The target was the histidine-containing protein, with the sequence: MKCKVKLNTINDAGLFVAKCGEYKDVDIDYVYSRYTIDAKSIMGILSTSLDKECVVNFLSDDEKLCNQFKEDIRLWIVEE

The starting antibody Fv, its heavy chain (HC) and light chain (LC) each numbered sequentially, was: VH: EVTLKESGPALVKPTQTLTLTCTFSGFSLTELLVQVGWIRQPPGKALEWLANILWNDEIYYNPSLKNRLTISKDTSKNQVVLTMTNMDPVDTATYYCARLLYFQFAVWGQGTMVTVSS VL: DIQMTQSPSSLSASVGDRVTITCLASEDIRYHLAWYQQKPGKAPKLLIYAADDLQSGVPSRFSGSGSGTDYTLTISSLQPEDFATYYCQQMYGYPYTFGGGTKVEIK

This is the structural model for those sequences.
């Protein structure tokens, strides 16, 4: 499952990483430009520019988990 | 266990400078993403956010008060200090310090009442 | 500055009642809202952050909802210890502004 997000502040990045960390059995990619970063890595996320739209890749086919994840990160989802 | 405690004078005269100290334990302001903030509350009135100081030395002030406020930290003493110049009776309030993490002011000091009167 | 208009300013209720408190932001704050409980002579206690996330140790009778500019705190069955003043706070932008408070009193 893919969605666009924007983390505007350090506080947003911190909470986002914490939410991602709750999904122990799911890999989550934070795609910044051409780089793929572990969304559970606060240091990885903070090494990027927080003023840009990025793609988050929730690597699961479980529709229930995907819907739960979208709800958990709703603060940062960018609507097309 | 995380705790914070405010200390400073209970009575200040108009035009004087107020200095408040937040002494905390159970965490360090060098920990990633941790912040300490100051919030005040005039008697019977709403809460007003004053300032935050971050683990990475960034500082944010309430713009309405920014010319009067200075916040600093001494990480070796686990202290944050707030200085507010040119005190006026309208500044009479309970002053709180609080730990902020992940948009959560989850741990507050007990507060210290500061009265400004001639 | 983002203004927070909280309503009602006070209400009277009985134990067991369902209580609803609202906050209206002057602009979209995208779920960046916290709710606090405050009893006389005490510091505020965080109840809810990120609009609907319950803080650890807070009873499940407290819930948050809303989006955009409109947010609600609900107490599903009021208990004697819930008589207090409640505040919302936006954390979408500096300065982190509070609502004016809602005093919940015993009927």
């Amino acid at each position: 499952m893919k969605c666009k997000v924007k983390l505007n502040t350090i506080n947003d990045a911190g909470l986002f990483v914490a939410k991602c960390g709750e999904y122990k059995d799911v890999d989550i990619d934070y795609v910044y430009s051409r780089y793929t970063i572990d969304a559970k890595s606060i240091m990885g996320i903070l090494s990027t520019s927080l003023d840009k739209e990025c793609v988050v890749n929730f690597l699961s086919d479980d529709e229930k988990l995907c819907n739960q994840f979208k709800e958990d990160i709703r603060l940062w989802i960018v609507e097309e | 266990e995380v705790t914070l405690k405010e200390s400073g004078p209970a009575l200040v005269k108009p035009t004087q400078t107020l200095t408040l100290t937040c002494t905390f334990s159970g965490f360090s302001l060098t920990e990633l993403l941790v912040q300490v903030g100051w919030i005040r509350q005039p008697p019977g009135k709403a809460l007003e956010w004053l300032a935050n100081i971050l683990w990475n030395d960034e500082i944010y002030y309430n713009p309405s008060l920014k010319n009067r406020l200075t916040i600093s930290k001494d990480t070796s003493k686990n202290q944050v200090v707030l200085t507010m110049t040119n005190m006026d009776p309208v500044d009479t309030a309970t002053y709180y310090c609080a730990r902020l993490l992940y948009f959560q002011f989850a741990v507050w000091g007990q507060g210290t009442m500061v009265t400004v009167s001639s | 500055d983002i203004q927070m208009t909280q309503s009602p300013s006070s209400l009277s209720a009985s134990v067991g009642d369902r209580v609803t408190i609202t906050c209206l932001a002057s602009e979209d704050i995208r779920y960046h809202l916290a709710w606090y409980q405050q009893k006389p002579g005490k510091a505020p206690k965080l109840l809810i952050y990120a609009a609907d996330d319950l803080q650890s140790g807070v009873p499940s009778r407290f819930s948050g909802s809303g989006s955009g500019t409109d947010y609600t705190l609900t107490i599903s069955s009021l208990q004697p210890e819930d008589f207090a003043t409640y505040y919302c706070q936006q954390m979408y932008g500096y300065p982190y502004t509070f609502g004016g408070g809602t005093k919940v009193e015993i009927k």

Each effect was judged from a modelled interface, so structures and outcomes alike were computed rather than measured.

## Variant 1: LC Ala50 to Met

LC Ala50, in CDR-L2, lay against target Leu75 and hydrogen-bonded through its backbone to target Arg74. Substituting Met was predicted to destabilize the complex strongly. No reliable pose emerged, though the longer side chain may have lacked room. The starting design remained the incumbent, the best so far.

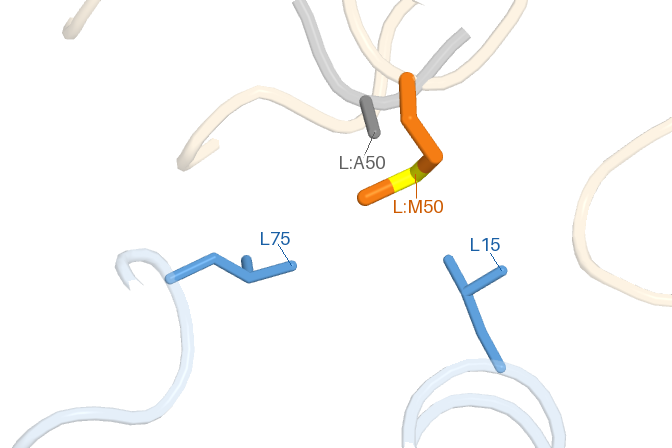
LC Ala50 (gray) to Met (orange), with target Leu15 and Leu75 in blue. Dashes in these pictures mark polar contacts in a single prediction; the text goes by what most predictions agree on, which may be fewer bonds.

## Variant 2: LC Tyr49 to Val

The framework residue LC Tyr49 only grazed target Leu15. With Val there, the predicted effect was strongly negative, and the antibody could not be placed with confidence. So light a contact did not explain so large a loss.

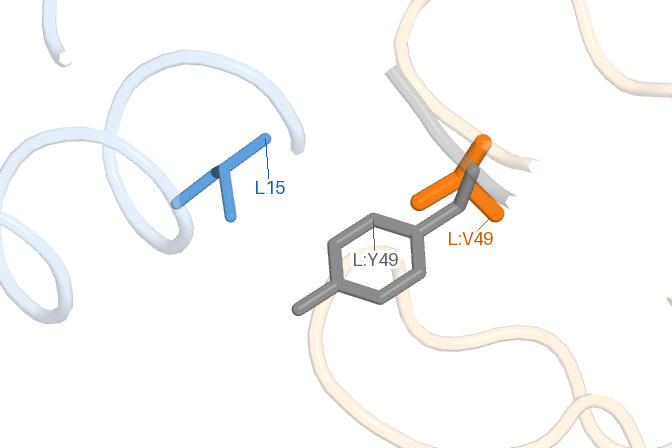
LC Tyr49 to Val, beside target Leu15.

## Variant 3: LC Arg30 to Asn

In CDR-L1, LC Arg30 hydrogen-bonded to the backbone of target Ile77, a loop residue. Asn had a large negative predicted effect and left the binding geometry uncertain. Although Asn can donate hydrogen bonds, it was perhaps too short to reach that backbone.

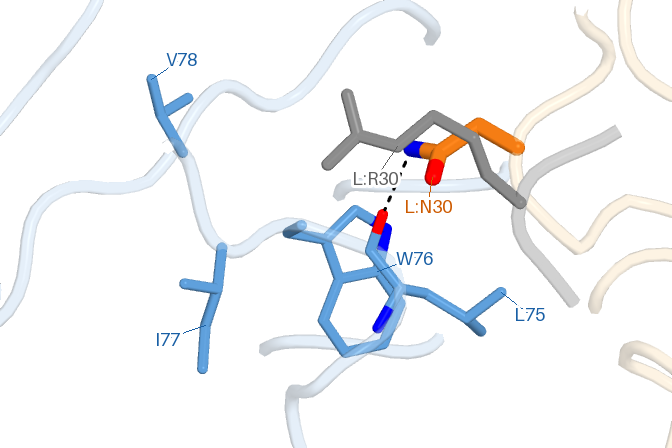
LC Arg30 to Asn, with target Leu75, Trp76, Ile77 and Val78.

## Variant 4: LC Tyr49 to Ser

Small, polar Ser replaced the ring that brushed target Leu15. This was predicted to destabilize the complex severely, and no dependable pose resulted. Since neither Val nor Ser could stand in for Tyr, the ring may have supported the neighbouring binding loops.

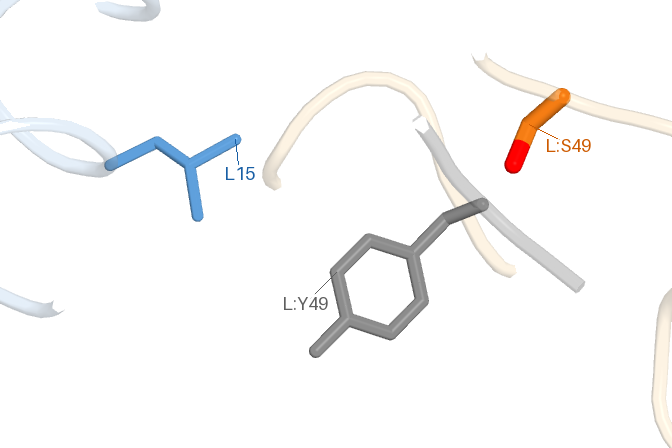
LC Tyr49 to Ser, next to target Leu15.

## Variant 5: HC Phe103 to Gly

HC Phe103, in CDR-H3, rested against target Asn11, Asp12 and Leu15. Removing its side chain was predicted to stabilize the complex, and this variant became the incumbent. Gly kept just a glancing contact with target Asn11, so added contact did not explain the gain. The ring may have crowded a partly polar stretch of helix, or Gly may have let the loop relax.

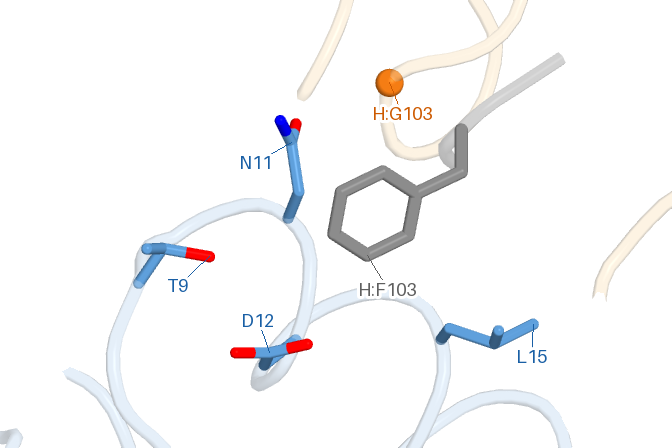
HC Phe103 to Gly, with target Thr9, Asn11, Asp12 and Leu15.

## Variant 6: HC Glu58 to Met

HC Glu58, in CDR-H2, made marginal contact with target Ile10. The predicted effect of Met was neutral, and the incumbent stayed. Met touched Ile10 just as lightly, probably sitting too far out to bury much hydrophobic surface.

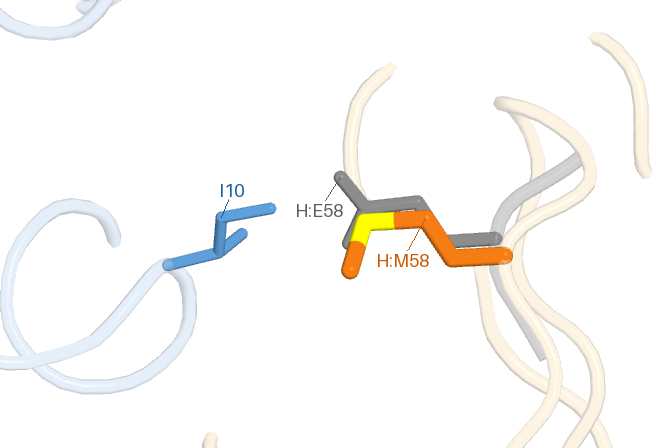
HC Glu58 to Met, near target Ile10.

## Variant 7: LC His32 to Lys

LC His32, in CDR-L1, hydrogen-bonded to target Asp12 and leaned on target Leu75. Lys was predicted to destabilize the complex. It formed a salt bridge with Asp12, but neither it nor LC Ala50 now packed against Leu75. The charge pair apparently could not replace a compact ring that served polar and nonpolar neighbours together.

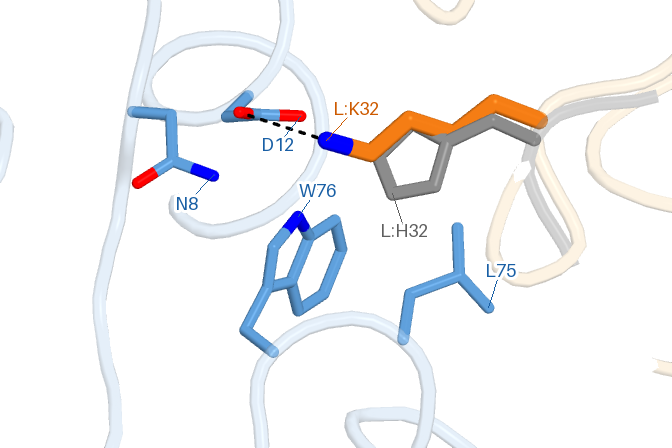
LC His32 to Lys, among target Asn8, Asp12, Leu75 and Trp76.

## Variant 8: HC Glu58 to Ile

Branched, hydrophobic Ile replaced the Glu that skimmed target Ile10. Predicted stability was essentially unchanged, and the substitution was not kept. The contact remained faint, as with Met, suggesting that neither charge nor shape mattered much here.

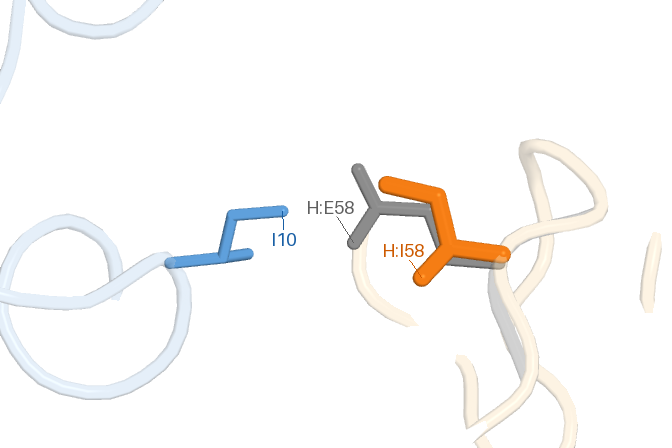
HC Glu58 to Ile, beside target Ile10.

## Variant 9: HC Leu33 to Tyr

In the incumbent, HC Leu33 of CDR-H1 sat against Ile42 on a target helix. The predicted effect of Tyr was strongly negative. Without a trustworthy pose, crowding by the larger ring was only a plausible explanation.

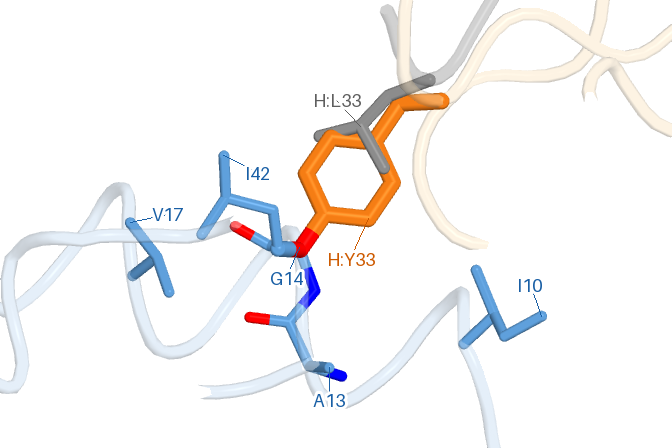
HC Leu33 to Tyr, with target Ile10, Ala13, Gly14, Val17 and Ile42.

## Variant 10: HC Gln35 to His

HC Gln35, also in CDR-H1, formed a hydrogen bond with target Asn11. His was predicted to destabilize the complex greatly, leaving the arrangement of the partners in doubt. Its rigid ring may have been unable to put a donor or acceptor where the flexible Gln amide did.

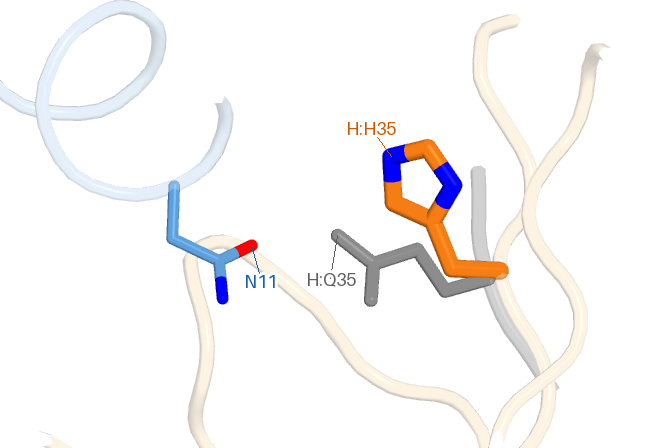
HC Gln35 to His, laid onto the earlier design's pose, with target Asn11.

## Variant 11: LC Ala50 to Glu

Glu replaced the Ala whose backbone bonded to target Arg74 and which nestled against target Leu75. A large negative effect was predicted, with no reliable placement of the antibody. Because uncharged Met had also fared badly, size seemed a likelier cause than charge alone.

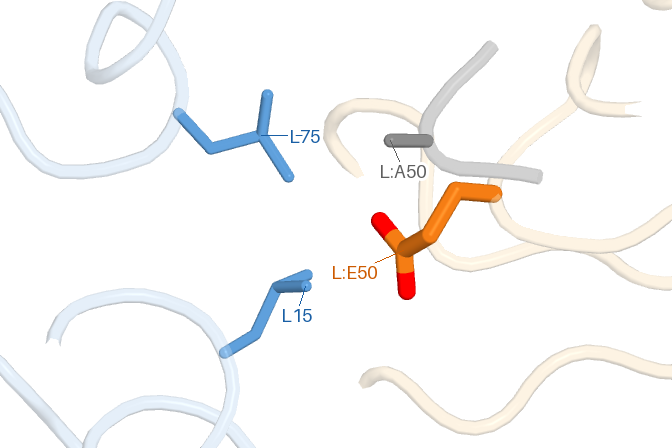
LC Ala50 to Glu, with target Leu15 and Leu75.

## Variant 12: LC Tyr31 to Asp

LC Tyr31, in CDR-L1, lay across target Arg74 and Leu75. For Asp, the predicted effect was negative. It still met Leu75 but exchanged packing against Arg74 for a salt bridge. The broad aromatic surface was probably worth more than a charge pair, which must compete with water.

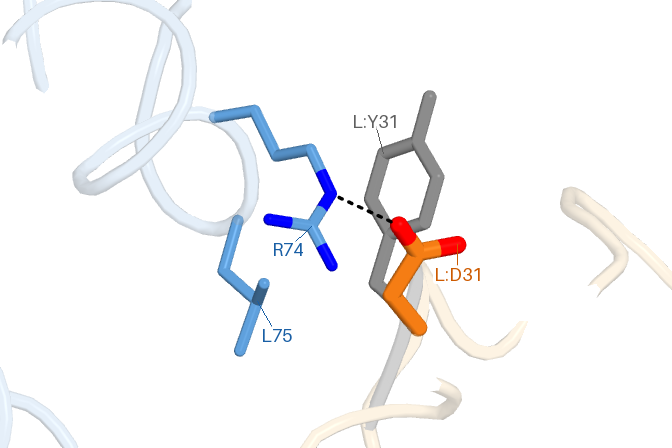
LC Tyr31 to Asp, beside target Arg74 and Leu75.

## Variant 13: LC Asp52 to Gly

LC Asp52, in CDR-L2, formed a salt bridge with target Arg74 but also sat near the like charge of target Glu71. Gly was predicted to stabilize the complex, and it joined HC Gly103 in the new incumbent. It scarcely reached Arg74, but LC Asp53 picked up a salt bridge to that residue. The substitution likely relieved repulsion while leaving Arg74 with an acidic partner.

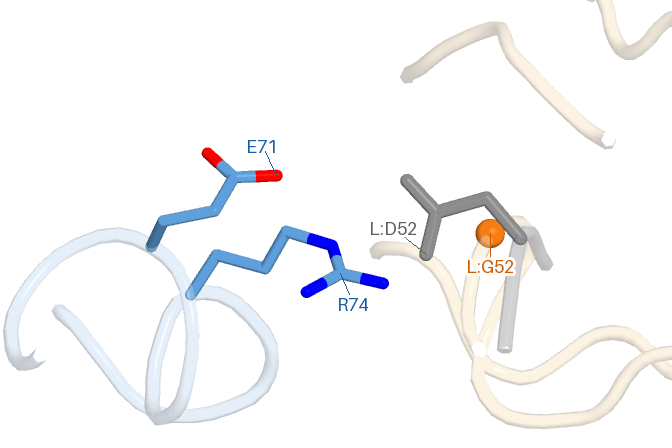
LC Asp52 to Gly, with target Glu71 and Arg74.

## Variant 14: HC Leu33 to Tyr

Tyr again replaced the Leu touching target Ile42, this time in an incumbent carrying LC Gly52. The predicted effect was negative, though less so than before. Tyr packed against target Gly14 and Ile42, while HC Leu32 lost its own contact with Ile42. Both attempts were consistent with a ring too bulky to share this surface.

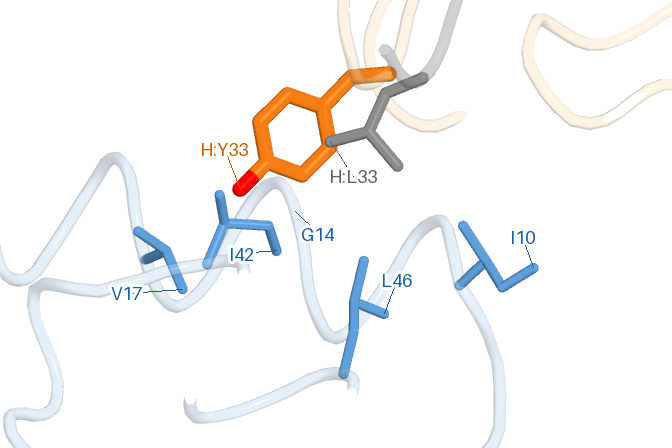
HC Leu33 to Tyr, with target Ile10, Gly14, Val17, Ile42 and Leu46.

## Variant 15: LC Tyr31 to Pro

Pro took the place of the ring covering target Arg74 and Leu75. The substitution was predicted to destabilize the complex. Like Asp, Pro retained Leu75 but gave up packing against Arg74, which suggested a shared cause. It may also have strained the loop backbone.

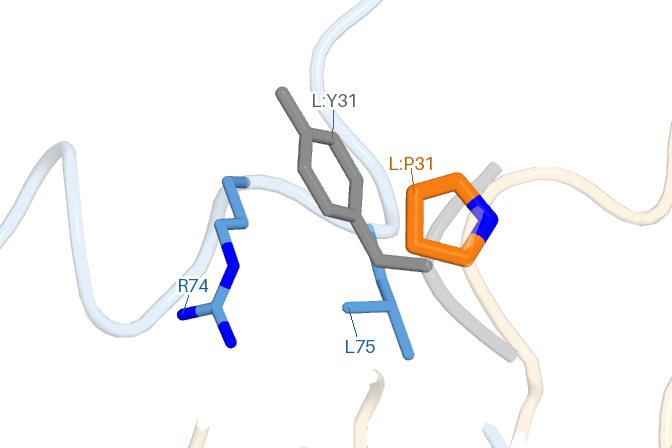
LC Tyr31 to Pro, near target Arg74 and Leu75.

## Variant 16: HC Tyr102 to Leu

HC Tyr102, in CDR-H3, rested on target Gly14 and Leu15. Leu had a positive predicted effect and was carried into the incumbent. It stayed against Gly14 but no longer packed against Leu15. The contacts alone did not explain the gain, though a smaller aliphatic group may have fitted the helix surface at Gly14 more comfortably.

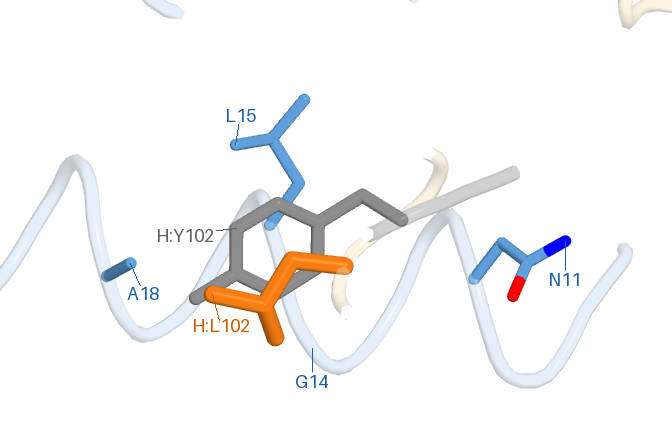
HC Tyr102 to Leu, with target Asn11, Gly14, Leu15 and Ala18.

## What the predictions favored

Variant 16 ranked best overall, combining HC Phe103 to Gly, LC Asp52 to Gly and HC Tyr102 to Leu. Together these were predicted to stabilize the complex greatly relative to the start, and the interface was modelled with confidence.

Its sequence was: VH: EVTLKESGPALVKPTQTLTLTCTFSGFSLTELLVQVGWIRQPPGKALEWLANILWNDEIYYNPSLKNRLTISKDTSKNQVVLTMTNMDPVDTATYYCARLLLGQFAVWGQGTMVTVSS VL: DIQMTQSPSSLSASVGDRVTITCLASEDIRYHLAWYQQKPGKAPKLLIYAAGDLQSGVPSRFSGSGSGTDYTLTISSLQPEDFATYYCQQMYGYPYTFGGGTKVEIK

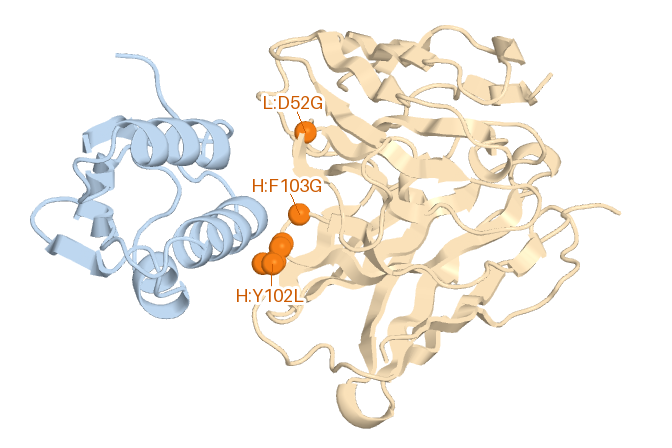
The whole final complex, with the target pale blue, the binder pale orange and the side chains that differ from the start as orange spheres.

On the target's helices, the predictions favored hydrophobic packing without crowding. HC Leu32 and Leu33 covered target Ile42, HC Leu33 and Trp55 met target Ile10, and HC Leu102 lay on target Gly14, with Gly preferred to Phe at HC 103. LC Tyr49, which smaller residues could not replace, packed against target Leu15 in the final model. Polar partners completed this face: HC Gln35 and LC Tyr96 for target Asn11, and LC His32 for target Asp12.

Along the target's loop, they favored aromatic LC Tyr31 over Arg74 and Leu75, with LC His32 and small LC Ala50 also against Leu75, and long LC Arg30 reaching the backbone of target Ile77. Acidic LC Asp53 paired with target Lys19 and Arg74. HC Leu32, HC Trp55, LC Asp53 and LC Tyr96 were never varied, so their roles rested on modelled contacts alone, while HC 58 was indifferent to the residues tried.

The predictions disfavored extra bulk at LC 50 or HC 33, the aromatic residues tried at HC 35, 102 and 103, an acid at LC 52 near target Glu71, and trading ring packing at LC 31 or 32 for a salt bridge.